The target is a LysR family transcriptional regulator from Enterobacteriaceae.

Target sequence: MIRTGRIEDSTTLVARPLARYRWMVLASPAWLAAHGRPQGIDDLHQHRAVGYLNHRTGRTIDWLFSLNDGDSAIRMQETLVVDDTDAYIQAGVQGLGLIRVASYLAQPYLQSGALVACLEQAASDLPLSLVYPQNRYLPPAVRAFYDWSRRVLQPPLSEA

Starting minibinder: DDDDDDDEDFDDIKIVAPDEMEMKHLLKLFKKLLKEEMKKNNDKETKEATKFLKYLIKEFDKQ

The predicted pose of the binder on its target:
């Protein structure tokens, strides 16, 4: 957004979607056997997750879910905290708590059975967007990145 | 070549993800996918896309 403007969501910004994909709650079979499977978003406060540290804020990230007319952020109880994506997923695989990742990261682990999806009814399609001012010329590097990212993030085609 | 901006201006161009965890995950995923694609197909388009990705990673790491 515009740093000098009062509103960041001004009418001069363009948002072009790169992809839409589901964000999934996952756990190892062993974790679920020991601690139960969450049955709804309201159950999550009874469960524990691996935390993901944002070094810039010094805080772990809340889990954001889209609901009918707004977003709901869930602060999870955390078993341990990591700051690396591979470590985060592996902590889930090793049965150290629930994790939440985008579907394209989850797919190999779902196929192998190392992770099991939870709360499938609460999974929502979330956009990833390129955002820039309406009059902004996009350099060749940005155009190449846009085209490339759409190809690698393409599946699945949303019916919408 | 690597780390070269070529005087391209990326100000005011952003990737917006649902939250910061997704942004960090996505940047690491993009890095892996581009490295894999460059092994198979080291063309000009892939090199151009890498320039913007390097910028996004630098900006994210500054914050």
């Amino acid at each position: 957004m515009i740093r000098t403007g009062r509103i960041e969501d001004s009418t001069t910004l363009v948002a072009r979607p790169l992809a839409r994909y589901r964000w999934m709650v996952l756990a190892s079979p062993a974790w679920l056997a020991a601690h139960g499977r969450p049955q709804g978003i309201d159950d999550l406060h009874q469960h524990r997750a691996v935390g993901y540290l944002n070094h810039r804020t010094g805080r772990t990230i809340d889990w954001l879910f889209s609901l009918n007319d707004g977003d709901s952020a869930i602060r999870m109880q955390e078993t341990l905290v990591v700051d690396d994506t591979d470590a985060y997923i592996q902590a889930g695989v090793q049965g150290l708590g629930l994790i939440r990742v985008a579907s394209y990261l989850a797919q190999p682990y779902l196929q192998s059975g190392a992770l099991v999806a939870c709360l499938e009814q609460a999974a929502s399609d979330l956009p990833l967007s390129l955002v820039y001012p309406q009059n902004r010329y996009l350099p060749p590097a940005v155009r190449a990145f846009y085209d490339w990212s759409r190809r690698v993030l393409q599946p699945p085609l949303s019916e919408a | 070549d690597d780390d070269d901006d070529d005087d391209e201006d990326f100000d005011d161009i952003k990737i917006v993800a649902p939250d910061e965890m997704e942004m960090k995950h996505l940047l690491k995923l993009f890095k892996k996918l581009l490295k894999e694609e460059m092994k198979k197909n080291n063309d000009k388009e892939t090199k151009e896309a890498t320039k913007f990705l390097k910028y996004l990673i630098k900006e994210f790491d500054k914050q």

All structures and binding outcomes here are computed, not measured.

Round 1 changes the binder by P18→V, E37→V and F52→I. P18 rests on target L126, E37 hydrogen-bonds to target W148, and F52, in helix 3, sits among target L130, A141, V142 and F145. Against the starting design, these changes sharply lower predicted affinity and are dropped. The pose shifts, V18 leaves target L126, and I52 reaches only target A141 and F145, perhaps underfilling that hydrophobic patch.

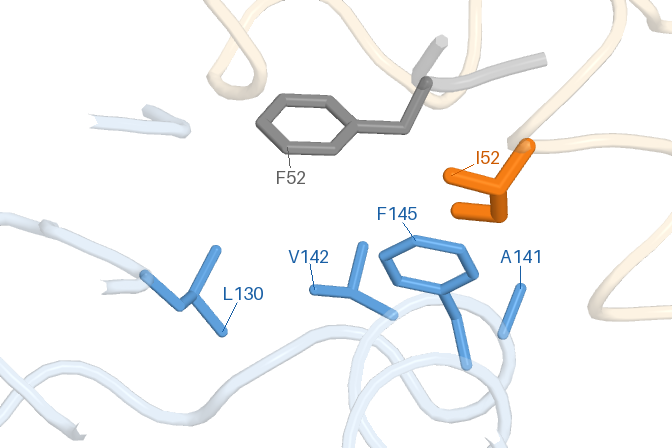
F52→I beside target L130, A141, V142 and F145, with the old side chain gray, the new orange and target residues blue. Dashes in these pictures mark polar contacts in a single prediction; the text goes by what most predictions agree on, which may be fewer bonds.

Round 2 tries D11→A and I15→L. Loop residue D11 makes a backbone hydrogen bond with target R136, while strand residue I15 touches target L18, L128 and F145. With both in place, the binder is predicted to match the starting design, which stays. A11 loses its bond and L15 keeps only target L128, but a new salt bridge from binder D12 to target R136 may compensate.

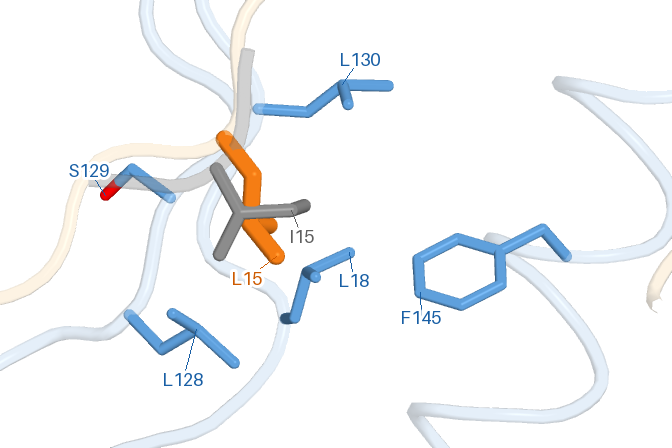
I15→L beside target L18, L128 and F145.

Round 3 combines I13→K, M21→Y and K24→Y. Loop residue I13 lies against target L130, R136, L138 and V142; M21 and K24, in helix 2, both touch target Y52. The prediction amounts to a large setback, and the changes are dropped. No reliable pose emerges. A charge in I13's mostly nonpolar site is one possible cause.

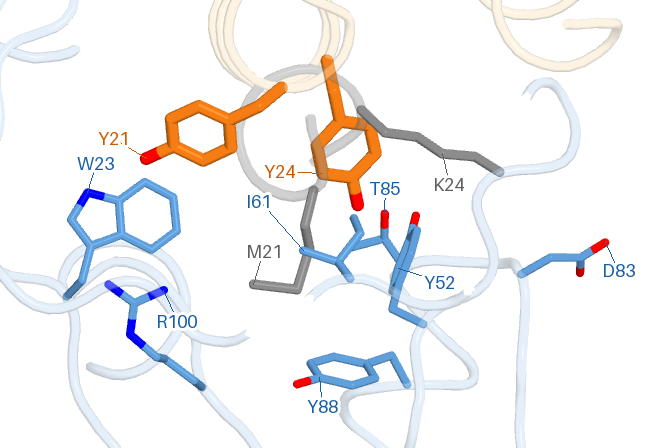
M21→Y and K24→Y laid onto the earlier pose, near target Y52, I61 and D83.

Round 4 makes E22→D and H25→N in helix 2. E22 touches target W23, and H25 touches target Y52, T85 and L105. The modelled interface is more stable, and this becomes the best design so far. D22 hydrogen-bonds to target Y21 and W23, and N25 to target T85. Shorter side chains probably place their polar groups better, though neither change is tested alone.

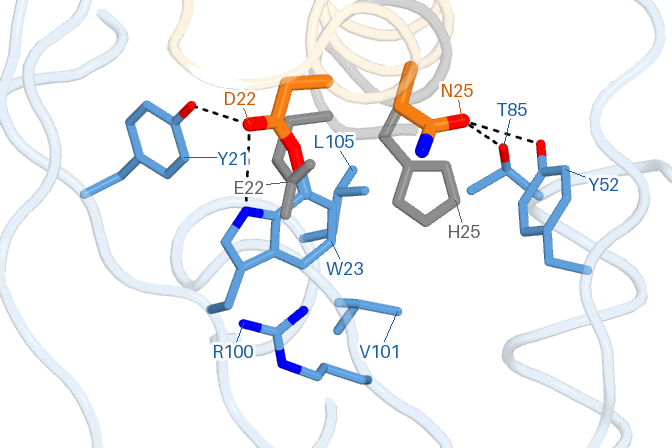
E22→D and H25→N beside target Y21, W23 and T85.

Round 5 tries L26→I and F30→L, also in helix 2. L26 contacts target Y104, L128 and L153; F30 contacts target F145, W148, S149 and L153. The predicted hold is neither tighter nor looser, so neither is kept. I26 trades target L153 for Y21, and L30 loses only target S149, suggesting that enough hydrophobic packing survives.

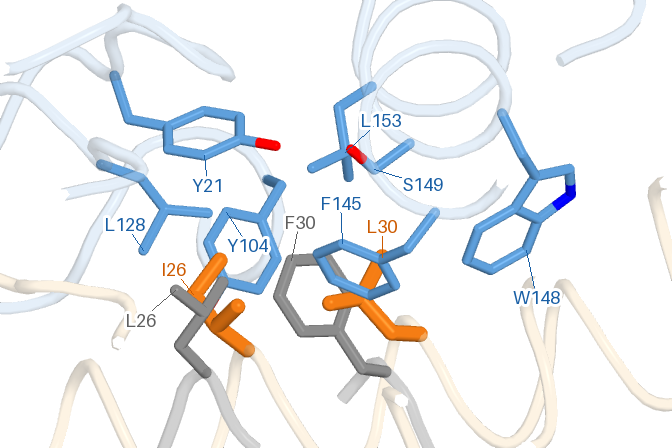
L26→I and F30→L among target Y104, L128, F145 and W148.

Round 6 pairs K28→L with L33→Y in helix 2. K28 forms a salt bridge with target D84, and L33 leans on target W148 and V152. Predicted affinity goes down, and the pair is discarded. L28 has no lasting contact and Y33 keeps only target W148. Either the lost charge pairing or the bulkier ring could be responsible.

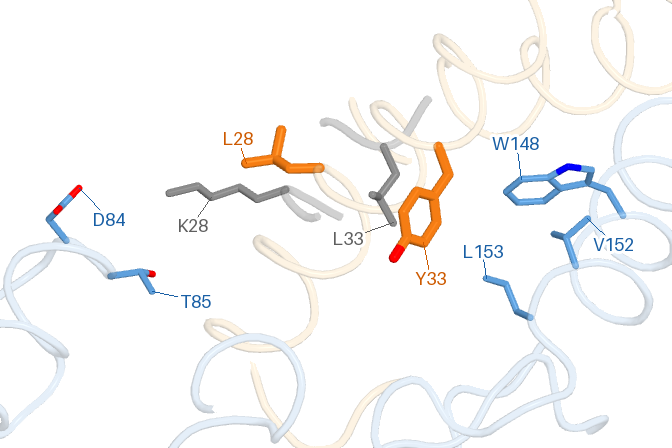
K28→L and L33→Y near target D84, W148 and V152.

Round 7 makes I15→N and A49→F. I15 touches target L18, L128 and F145, while A49, in helix 3, sits against target A144 and F145. Relative to the best design so far, the changes greatly lower predicted affinity and are dropped. The binder cannot be placed with confidence. Burying a polar amide and crowding alanine's small space are both plausible causes.

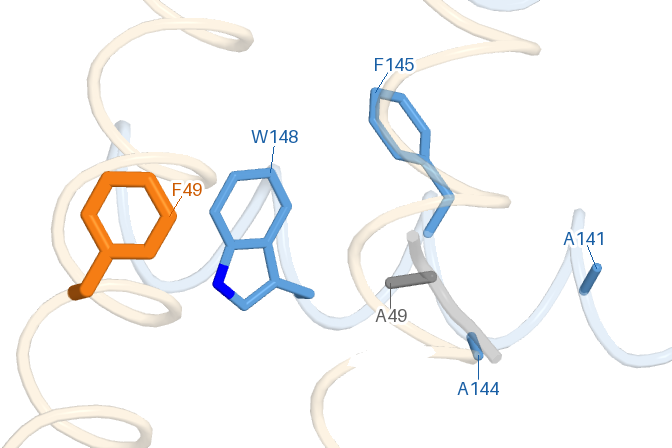
A49→F laid onto the earlier pose, near target A144, F145 and W148.

Round 8 combines F10→Q, K24→Y and F52→Y. F10, in helix 1, covers target P139, A141 and V142; K24 grazes target Y52 and D83; F52 occupies its hydrophobic patch. With these in place, the binder is predicted to underperform the best design so far, which stays. Q10 and Y24 only skim the target, and binder Y52 loses target L130. Reduced nonpolar packing is a likely reason.

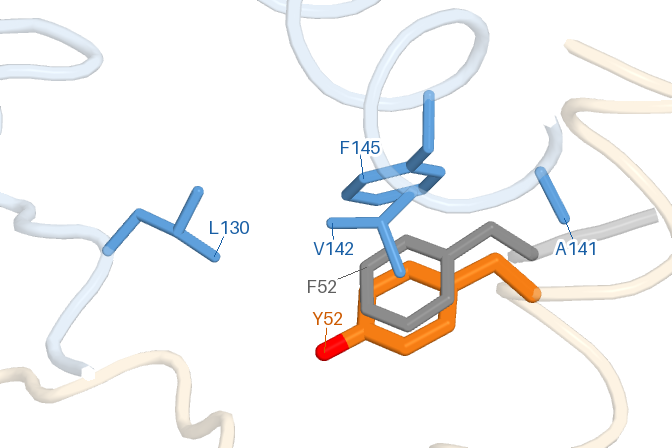
F52→Y beside target L130, A141, V142 and F145.

Round 9 tries D7→Y, D11→E and L26→I. D7, in helix 1, has no stable contact, D11 bonds to target R136, and L26 touches target Y104, L128 and L153. In sum, the prediction is neutral, and nothing is kept. Y7 stays off the target, E11 retains the backbone bond and I26 still meets target Y104 and L128, which may explain the tie.

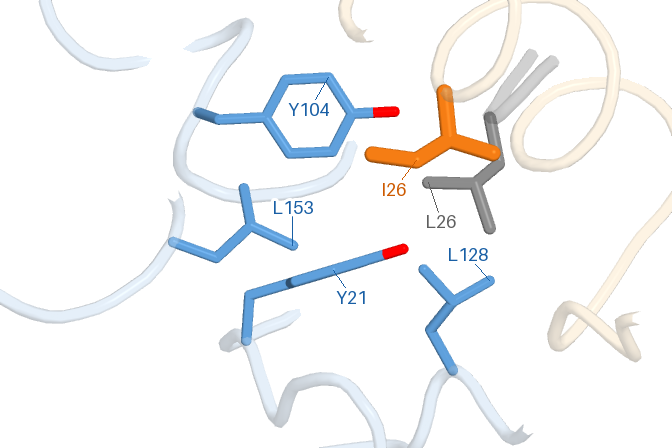
L26→I near target Y104, L128 and L153.

Round 10 makes D12→I and E37→N. Loop residue D12 touches target P133, while E37, in helix 2, hydrogen-bonds to target W148 and pairs with target R151. The modelled interface is far less stable, so both are dropped. I12 touches target P133 and R136, but binder D9 and D11 lose their backbone bonds to that arginine. N37, shorter and uncharged, only brushes target W148. Losses at either site could matter.

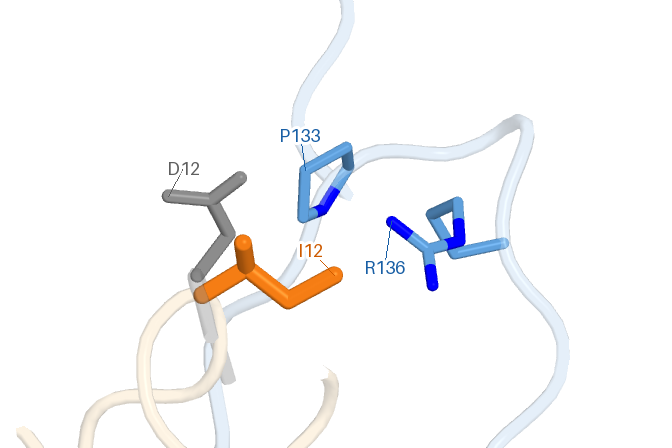
D12→I beside target P133 and R136.

Round 11 combines I13→M, E45→A and L53→E. I13 nestles among target L130, Y132, R136, L138 and V142. In helix 3, E45 pairs with target R151 and L53 touches target F145. The predicted hold is much looser, and the set is discarded. M13 keeps only target L138 and V142, while A45 and E53 lose contact. Thinner hydrophobic packing probably contributes.

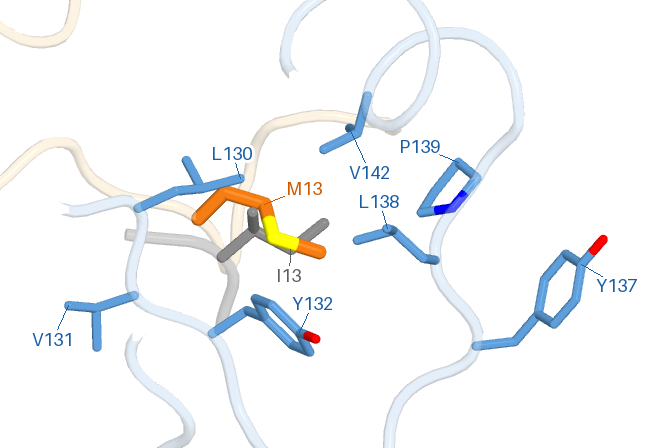
I13→M among target L130, Y132, L138 and V142.

Round 12 tries N25→A and F30→Q. N25 hydrogen-bonds to target T85, and F30 lies against target F145, W148, S149 and L153. Computed affinity drops, and neither is kept. A25 cannot make the bond, while Q30 gains one to target S149 but loses target L153. That gain may not repay placing an amide among nonpolar residues.

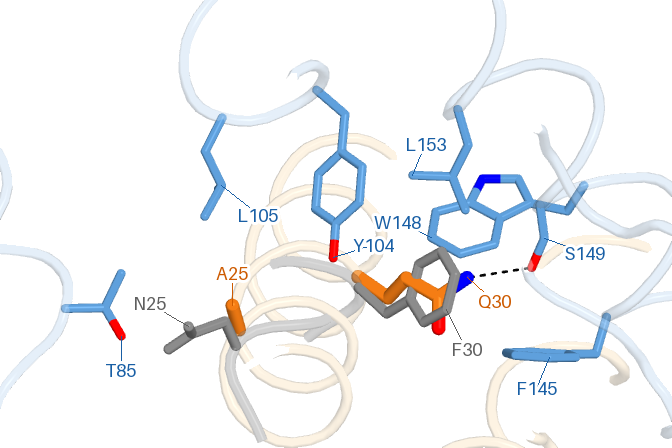
N25→A and F30→Q near target T85, F145, W148 and S149.

Round 13 makes D12→M, M21→Y and E48→R. D12 touches target P133, M21 touches target Y52 and I61, and E48, in helix 3, bonds to the backbone of target A141. Predicted affinity remains level with the best design so far, which stays. Each new residue keeps those neighbours, with M12 adding target T11, binder Y21 adding target W23, and R48 adding target P140. These sites seem to accommodate larger side chains.

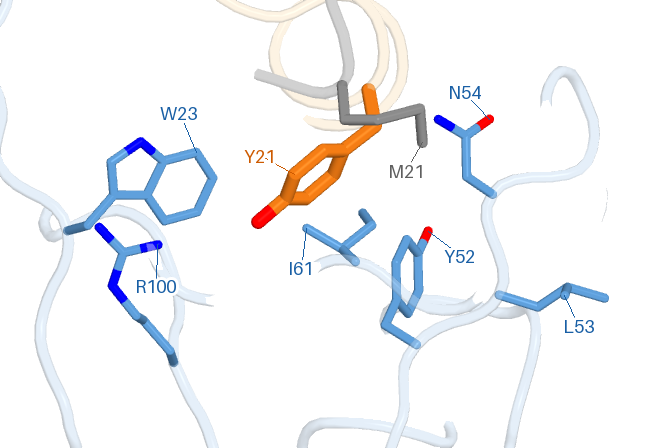
M21→Y beside target W23, Y52 and I61.

Round 14 pairs V16→Y with F52→Y. Strand residue V16 bonds backbone to backbone with target S129 and touches target V131; F52 meets target L130, A141, V142 and F145. With both in place, the binder is expected to match the best design so far, and neither is adopted. Y16 keeps the backbone bond, and binder Y52 keeps its predecessor's partners. This suggests F52→Y was not the main problem in round 8.

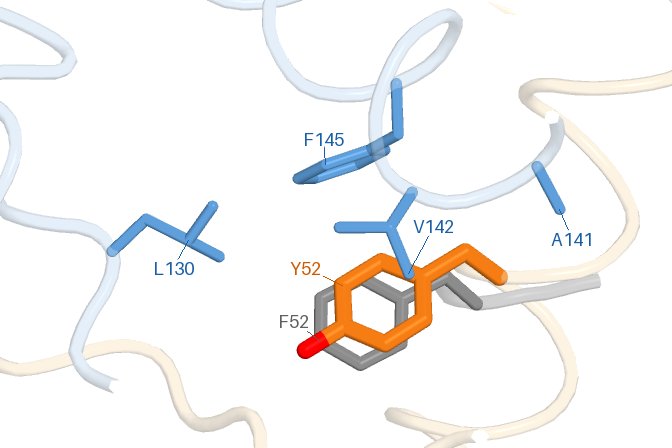
F52→Y among target L130, A141, V142 and F145.

Round 15 combines D11→K, F30→L and E45→R. D11 bonds to target R136, F30 contacts target F145, W148, S149 and L153, and E45 pairs with target R151. Overall the prediction is an improvement, and all three carry forward. K11 keeps the backbone bond, L30 loses target S149, and R45 gives up the salt bridge. These contacts do not explain the gain, and no single change can take the credit.

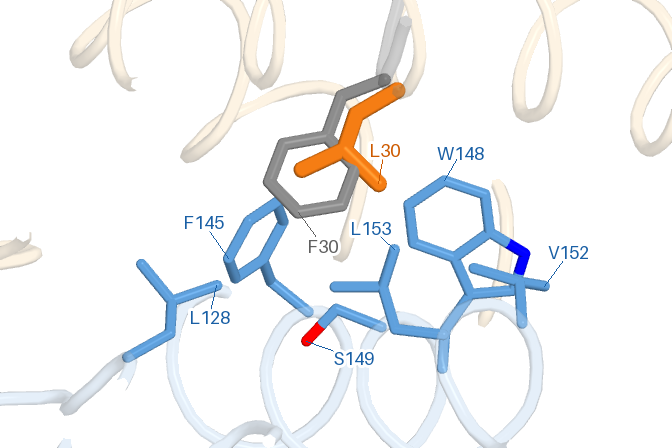
F30→L beside target F145, W148, S149 and L153.

Round 16 tries K14→Q, A17→Q and L29→A. Strand residue K14 pairs its backbone with target V131, loop residue A17 grazes target Y21, P127 and L128, and L29, in helix 2, rests on target Y104 and L105. The modelled interface is much less stable, and the changes are dropped. Q14 keeps its bond and Q17 adds one to target Y104, but A29 scarcely reaches the target. Lost leucine packing or crowding at position 17 may outweigh the new bond.

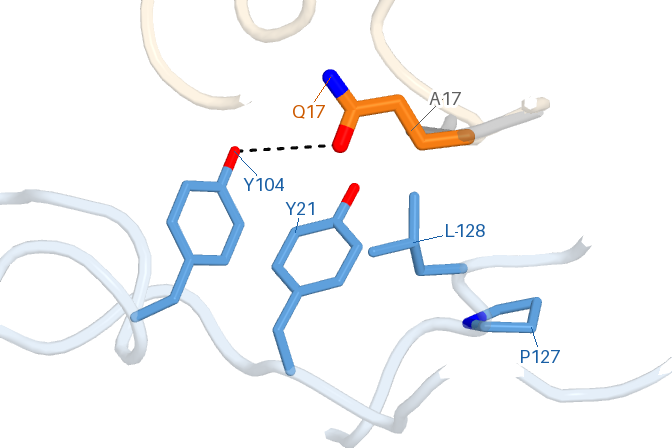
A17→Q near target Y21, Y104 and L128.

The best design overall comes from round 15 and carries D11→K, E22→D, H25→N, F30→L and E45→R. It is predicted to bind far better than the start, with a confidently modelled interface.

Final sequence: DDDDDDDEDFKDIKIVAPDEMDMKNLLKLLKKLLKEEMKKNNDKRTKEATKFLKYLIKEFDKQ

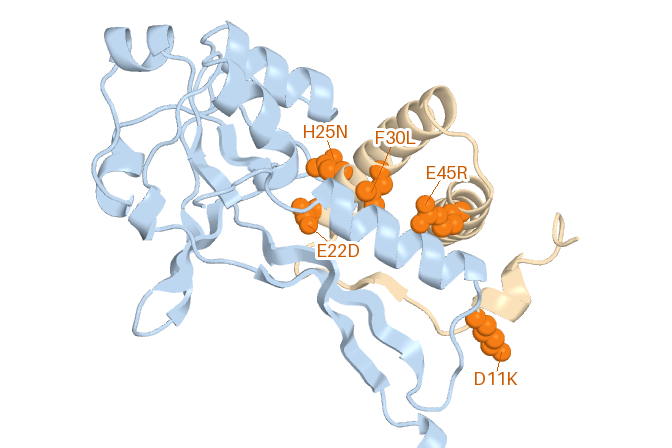
The final complex, with the target pale blue, the binder pale orange and side chains that differ from the start as orange spheres.

For this target, the predictions favor broad hydrophobic cover. Binder F10, I13, I15, A49, F52 and L53 cover the surface around target L130, V142 and F145, while binder L26, L29, L30 and L33 extend across target Y104 and W148. Binder positions 14 and 16 pair their backbones with the target's strand. Short polar side chains at binder 22 and 25 are favored together, ending up hydrogen-bonded to target Y21, Y104 and T85, and binder K28 and E37 supply salt bridges.

Similar side chains appear tolerated at binder 15, 26 and 30, as does tyrosine at 21 or 52, and position 11 accepts either charge. Because changes came in groups, what to avoid is inferred: the predictions disfavor sets that put polar or charged residues at binder 10, 13, 15, 30 or 53, add bulk at 33 or 49, or shrink 29, 37 or 52.